# Substitutions in a minibinder against an MmcQ-like protein

The target was an MmcQ-like protein from Gammaproteobacteria.

Target sequence: MQRTALIDYLAQLPEADSSFPFGPEAEVFKVSGKMFALVAHYNGEWRITLKGTPVDNIFLCEQFTGIIPGYHMNKQHWITVSLEQDVNASMICDLAKQSYTLVVSKLPKGERTRLQMLE

Starting binder sequence: MTKKERLRELAAKAKRETGEAKFEALYEMISFNFEHIDDDDGGELVPEFQRLREAIGDVDYSSVLNRVMMEPQ

Predicted starting complex, target first:
């Protein structure tokens, strides 16, 4: 998947905001102050780190060479997906949307309700 | 000690140290932020890291981040 297409997709999610807190090679996407995606270049590849459910994350890591656990994070809830291996662009976008939705679902009720209304 | 105070402590070490000790302090700063990303109330820890990073000065964060993201715990 092209990095710029992924960045454009993430930027279109309701009230998604990005910054470079960990350095210029790492773009963090947040909604209501909570990270839902980290897009970074490391170990020779572009990668995206995303939140998911423990059950889904175990399955994804088993089925795809290009998906590994999010190290130094809660390994049950975070995965890292290569943009350059066996996960296609459509699936990367679906996983990114699922991460956004999961993060929003855990926000305080008022903020969660407001964002869900923006569709 | 609060999470922000712990992060400030690591940043002070990173600022005063050089070489490997500086790299280790920066590694700990990024690792600490990631370990607490799910329990970071109001998302305050990441902006605090960014502020402290700017105070430490110009560092090759790509090397440090690569080590954090690729090294199992």
């Amino acid at each position: 998947m092209q990095r710029t297409a992924l960045i454009d997709y993430l930027a279109q999610l309701p009230e998604a905001d990005s910054s470079f807190p960990f350095g210029p090679e790492a773009e963090v996407f947040k909604v209501s102050g909570k990270m839902f995606a980290l897009v970074a270049h490391y170990n020779g590849e572009w990668r995206i780190t995303l939140k998911g459910t423990p059950v889904d994350n175990i399955f994804l890591c088993e089925q795809f060479t290009g998906i590994i656990p999010g190290y130094h994070m809660n390994k049950q809830h975070w995965i890292t997906v290569s943009l350059e291996q066996d996960v296609n662009a459509s699936m990367i976008c679906d996983l990114a949307k699922q991460s956004y939705t999961l993060v929003v679902s855990k926000l305080p009720k008022g903020e969660r309700t407001r964002l869900q209304m923006l569709e | 000690m609060t999470k922000k105070e712990r992060l400030r402590e690591l940043a002070a070490k990173a600022k005063r140290e050089t070489g490997e000790a500086k790299f280790e302090a920066l590694y700990e700063m990024i690792s600490f932020n990631f370990e607490h990303i799910d329990d970071d109330d109001g998302g305050e820890l990441v902006p605090e890291f960014q502020r402290l990073r700017e105070a430490i000065g110009d560092v090759d964060y790509s090397s440090v981040l690569n080590r954090v993201m690729m090294e199992p715990q």

All structures were predicted, and all changes in binding were computed from them rather than measured.

## Step 1. N33D/D38H

The starting binder served as the first template, the design to beat. Its N33, in helix 2, touched target F22, while its loop residue D38 formed a salt bridge with target K51 and a hydrogen bond with W78. N33D/D38H was predicted to bind worse. The variant could not be placed reliably on the target, and the effects of the two substitutions could not be separated.

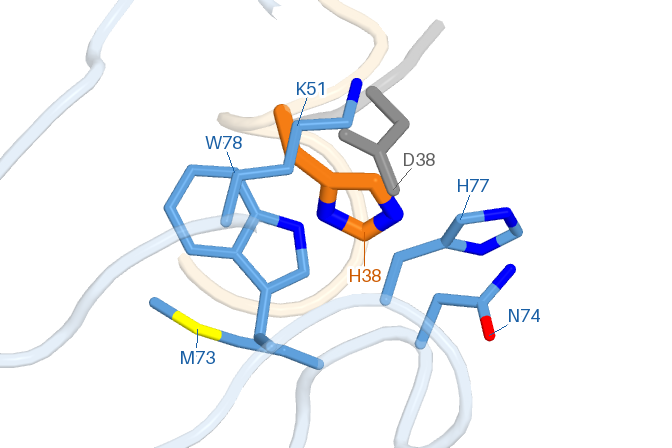
D38H, laid onto the template's pose near target K51 and W78, with the old side chain gray, the new one orange and target residues blue. These views use one predicted model apiece and draw its polar contacts as dashes; the text goes by what most predictions agree on, which may be fewer bonds.

## Step 2. D40E/G43E

The backbone of binder loop residue D40 hydrogen-bonded to target K34, and G43 in helix 3 grazed target K30 and G33. With D40E/G43E, predicted binding was about the same, and the template stayed. E40 kept the backbone bond and E43 added a salt bridge to target K34, perhaps too exposed to water to contribute much.

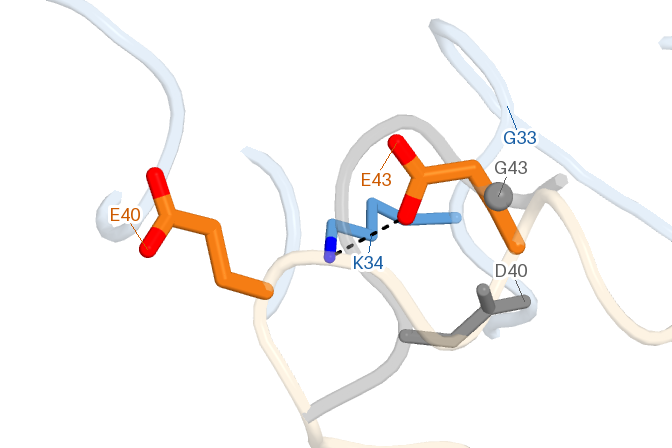
D40E/G43E beside target G33 and K34.

## Step 3. P47T/Q50E

In binder helix 3, P47 only brushed target K30, and Q50 rested on target P21. P47T/Q50E was predicted to bind better and became the template. The new residues made much the same contacts, but binder D38 and D41 gained polar links to target K34, and binder G43 a backbone bond to target G33. Replacing proline may have let the helix and preceding loop settle, though neither substitution was tested alone.

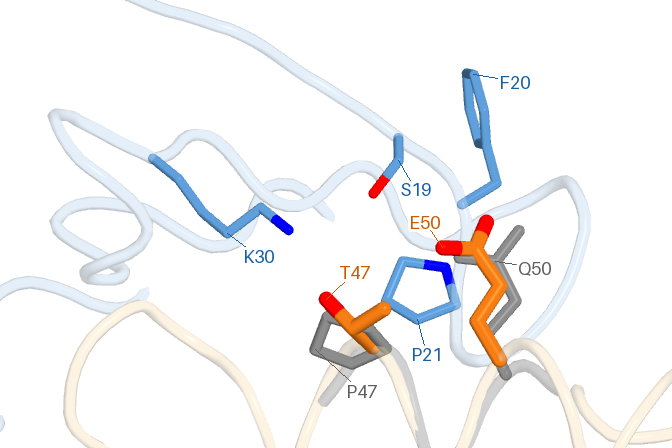
P47T/Q50E with target S19, F20, P21 and K30.

## Step 4. F49L

F49, also in binder helix 3, lay against target P21 and F22. F49L left predicted binding essentially unchanged and was not kept. Leucine reached both partners, suggesting that this nonpolar contact did not require a ring.

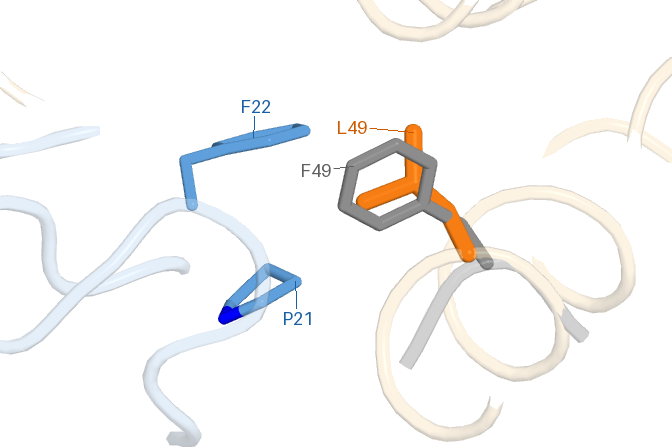
F49L against target P21 and F22.

## Step 5. F34A

From helix 2, binder F34 nestled among target F22, L38, H72 and M73. The F34A variant was predicted to bind far worse. No dependable complex emerged, but a methyl group probably left this largely hydrophobic pocket unfilled.

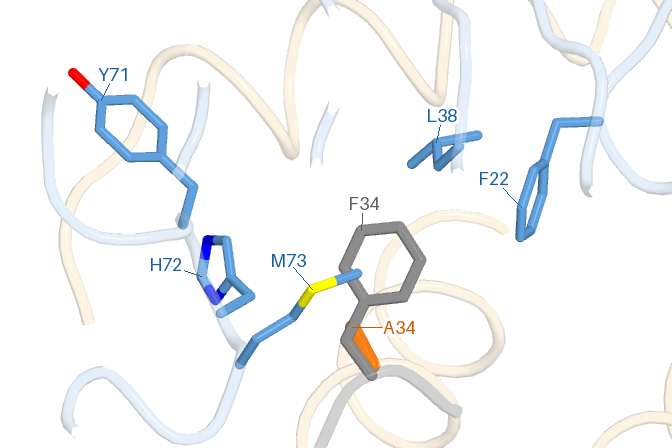
F34A with target F22, L38, H72 and M73.

## Step 6. F49L/M69E

Binder F49 contacted target P21 and F22, while M69 in helix 4 lay against target L38 and Y42. Carrying F49L/M69E, the design was predicted to bind worse. L49 retained only F22, and E69 hydrogen-bonded to Y42 but lost L38. Since F49L alone had been neutral, the likelier cause was M69E, which brought a charge to a nonpolar contact.

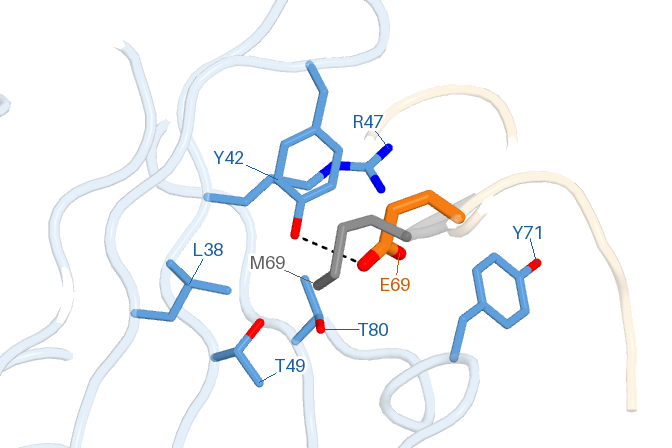
M69E near target L38, Y42, R47 and T49.

## Step 7. I30F/D38Q

I30 in binder helix 2 touched target F22, and binder D38 engaged target K34, K51 and W78. Predicted binding worsened with I30F/D38Q. F30 still met F22, but Q38 kept only the hydrogen bond to W78, and binder F34 and E35 lost their contacts with target H72. Either the bulkier ring or the longer, uncharged loop residue could have disturbed the fit.

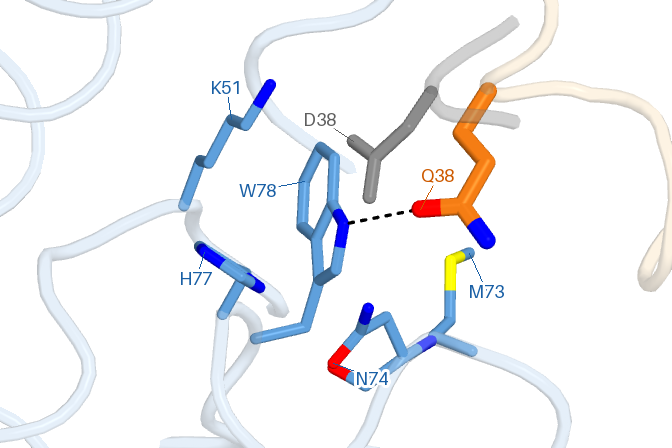
D38Q near target K51, H77 and W78.

## Step 8. F34Y/D41E

Binder F34 occupied the pocket of target F22, L38, H72 and M73, while loop residue D41 formed a salt bridge with target K34. F34Y/D41E was predicted to bind worse than the template. Y34 lost L38, and E41 found no lasting partner. The pocket may have disfavored a hydroxyl group, although the lost salt bridge could also have mattered.

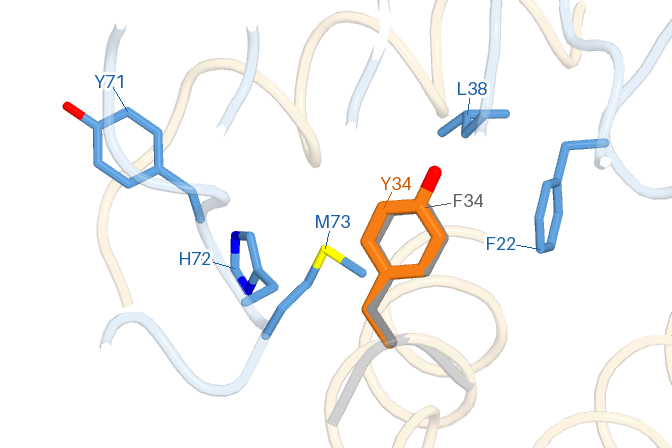
F34Y among target F22, L38, H72 and M73.

## Step 9. D38L

D38L changed only the binder aspartate that engaged target K34, K51 and W78. The result was worse predicted binding. Leucine still leaned on W78 but made none of the polar bonds, and binder Y27 parted from target H72. Nonpolar contact alone apparently did not satisfy this site.

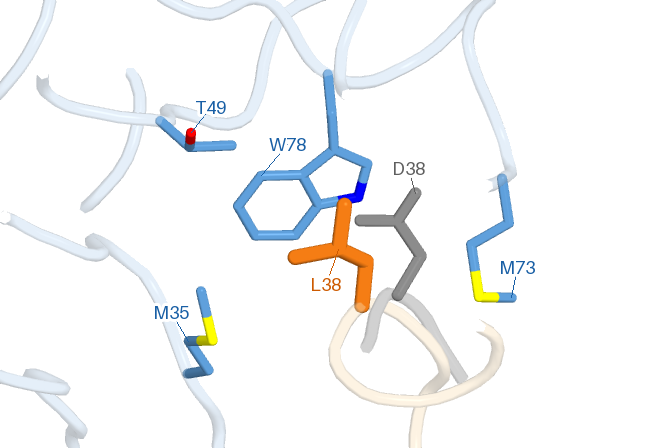
D38L, with the template laid onto the new pose, near target M35, T49, M73 and W78.

## Step 10. V68D

V68 in binder helix 4 sat against target H72 and hydrogen-bonded to it through the backbone. With V68D, the design was predicted to bind worse. D68 merely skimmed target Y71, and binder Y27 and E35 also lost their hydrogen bonds to H72. Valine probably helped hold several binder groups around that histidine.

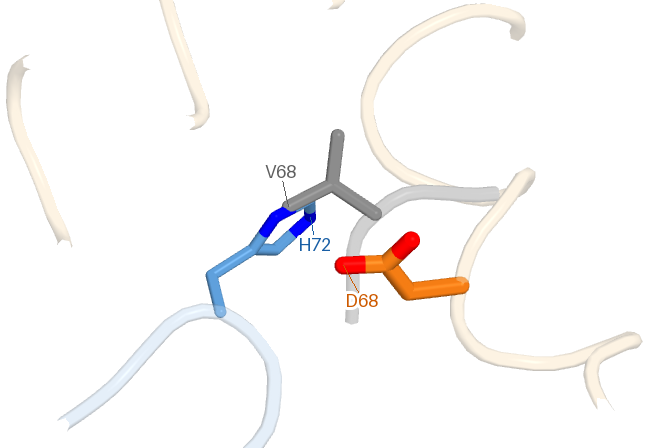
V68D beside target H72.

## Step 11. N33I

N33I replaced the asparagine in binder helix 2 that touched target F22. This variant was predicted to bind far better and became the template. I33 itself hardly reached F22, and the nearby binder loop traded some polar bonds for others, so the contacts did not explain the gain. Isoleucine may have stabilized the helix or its packing within the binder.

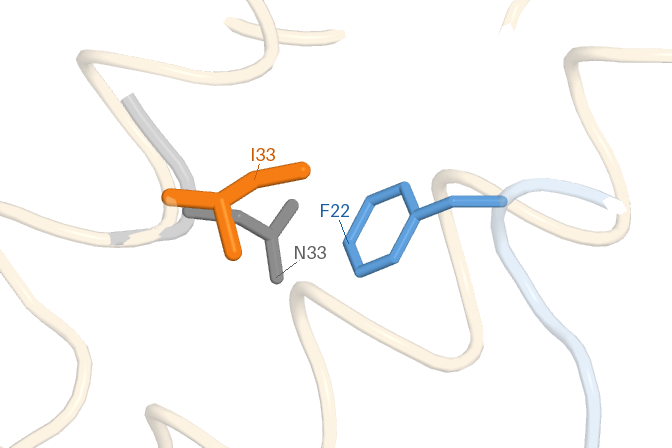
N33I beside target F22.

## Step 12. F34L/Y61M

In the new template, F34 touched target F22, M35, L38 and M73, and Y61 in helix 4 touched target F22. F34L/Y61M was predicted to bind about equally well and was not adopted. L34 contacted target H72 and M73, while M61 stayed on F22. A sizeable aliphatic group thus seemed able to replace the ring at 34, at least alongside M61.

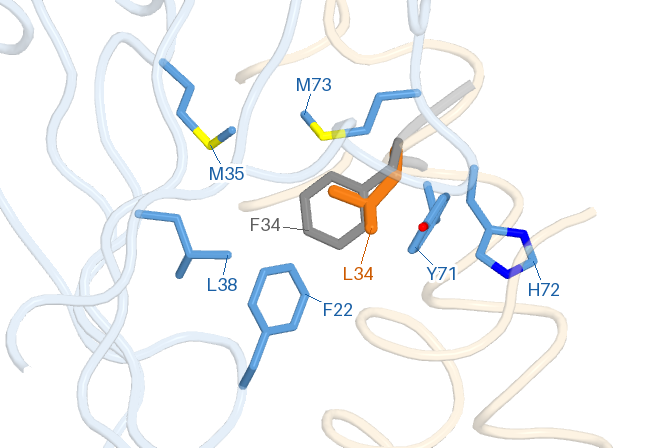
F34L among target F22, M35, L38, H72 and M73.

## Step 13. F34H

F34H altered the same binder residue, seated among target F22, M35, L38 and M73. Predicted binding became far worse. Histidine touched target F22, H72 and M73 but missed M35 and L38. Its polar ring was probably costly to bury, suggesting that hydrophobicity mattered more than aromaticity.

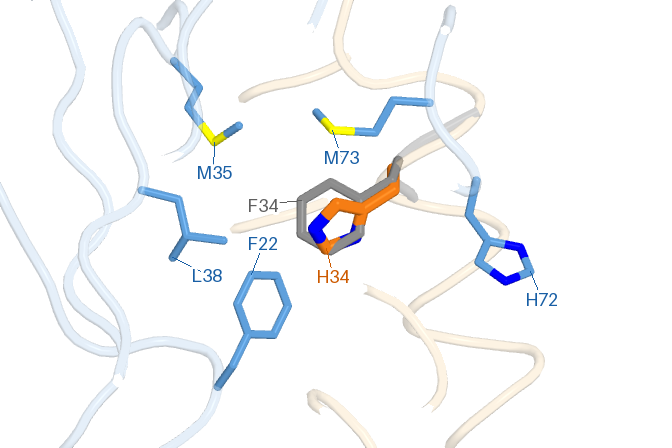
F34H with target F22, M35, L38, H72 and M73.

## Step 14. D38Y/D39W

In the binder loop, D38 bonded to target K51 and W78, and the backbones of D38 and D39 both bonded to target K34. D38Y/D39W was predicted to bind far worse. Y38 lay against target N74 and H77 instead, and W39 had no stable contact. The bulky pair probably could not fit where the aspartates had made their polar bonds.

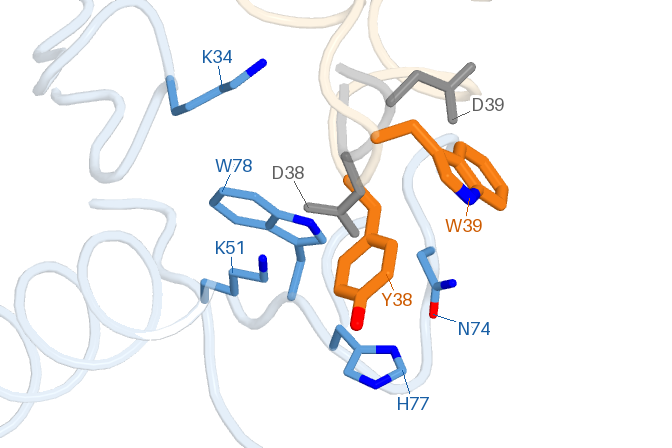
D38Y/D39W near target K34, K51, N74, H77 and W78.

## Step 15. D38S/D40H

Binder D38 engaged target K34, K51 and W78, whereas D40 scarcely reached K34. D38S/D40H made no appreciable difference to predicted binding, so the template stood. S38 kept the hydrogen bond to W78, and the H40 backbone bonded to K34. The K51 salt bridge therefore seemed dispensable with a small polar residue at 38, although D40H may have compensated.

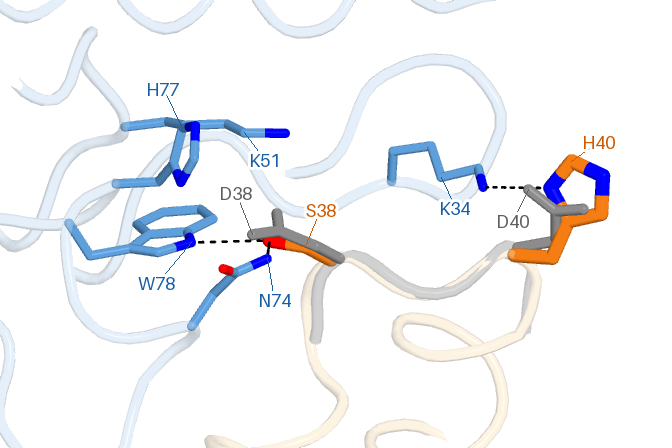
D38S/D40H near target K34, K51 and W78.

## Step 16. F34R

F34R placed arginine where the binder's phenylalanine met target F22, M35, L38 and M73. Far worse binding was predicted. R34 made only glancing contact with target Y71 and H72, and binder Y27 and E35 lost their bonds to H72. The hydrophobic pocket most likely excluded the charge, unsettling the neighboring contacts.

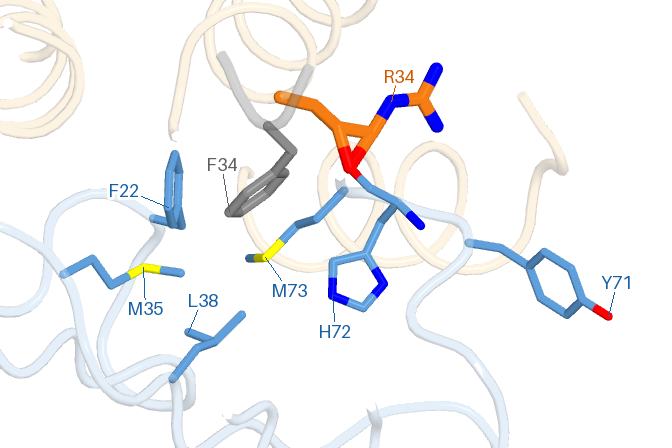
F34R with target F22, M35, L38, Y71, H72 and M73.

## Step 17. V46F/Q73S

V46 in binder helix 3 touched target P21 and K30, and the binder's terminal Q73 hydrogen-bonded to target H72. Predicted to bind better, V46F/Q73S became the template. F46 extended its contacts to target F22 and V28, and binder E50 gained a salt bridge to target K30. S73 touched H72 without the hydrogen bond. Broader packing by the ring was a plausible cause, but the substitutions were not tested separately.

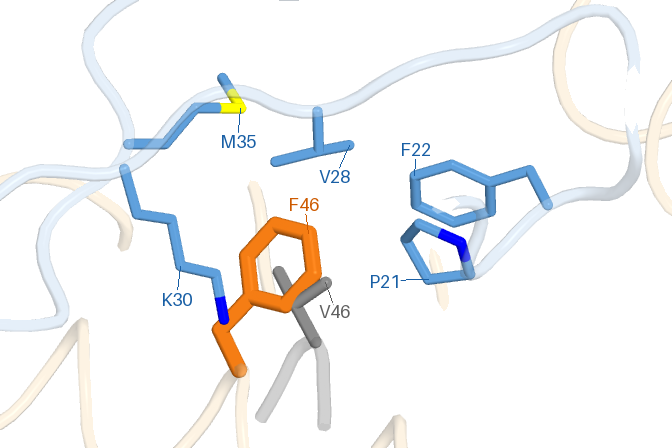
V46F against target P21, F22, V28 and K30.

## Step 18. D38Y/R53M

Binder D38 bonded to target K51 and W78, while R53 in helix 3 lay on target P21 and hydrogen-bonded to its backbone. With D38Y/R53M, the design was predicted to bind far worse. Y38 touched target K51, N74 and H77 and hydrogen-bonded to H77, but lost the salt bridge and W78. M53 left P21 for target F22. Tyrosine again appeared too large for its site, though losing the arginine may have contributed.

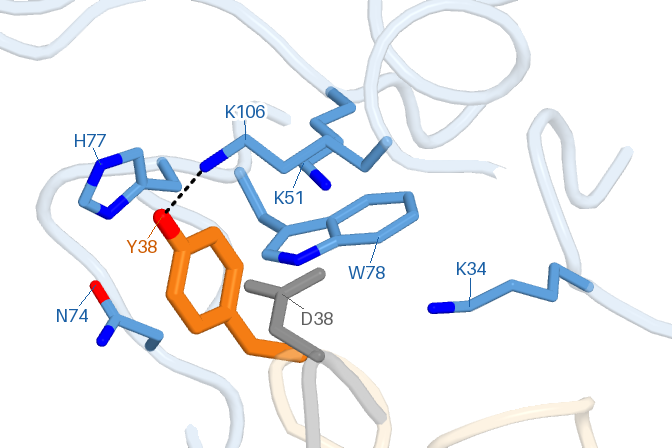
D38Y near target K51, N74, H77 and W78.

## The final design and what the target favored

The best design was the template from step 17. It carried N33I/V46F/P47T/Q50E/Q73S and was predicted to bind far better than the start, with a confidently modelled interface.

Final binder sequence: MTKKERLRELAAKAKRETGEAKFEALYEMISFIFEHIDDDDGGELFTEFERLREAIGDVDYSSVLNRVMMEPS

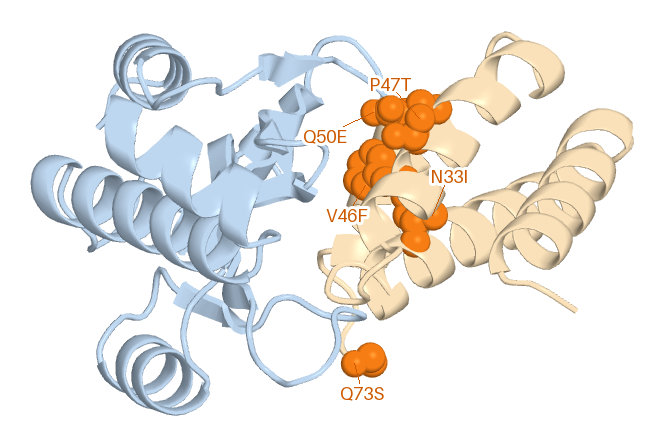
The final complex, with the target pale blue, the binder pale orange and side chains that differ from the start as orange spheres.

The predictions favored a large hydrophobic side chain at binder position 34, facing target F22 and M73. Phenylalanine served, as did leucine alongside Y61M, whereas alanine, histidine and arginine were strongly disfavored. Around target P21 and F22, the preferred binder offered more nonpolar surface, with isoleucine at 33 and phenylalanine or leucine at 49. Binder F46, T47, E50 and S73 were supported only as members of pairs.

At binder position 38, the predictions favored a short polar residue able to hydrogen-bond to target W78: aspartate, which also paired with target K51, or serine alongside D40H. Every variant with leucine or a larger residue there fared worse. Near target H72 and Y42, modelled binding was best served by keeping binder V68 and M69 nonpolar and avoiding acidic side chains at either position.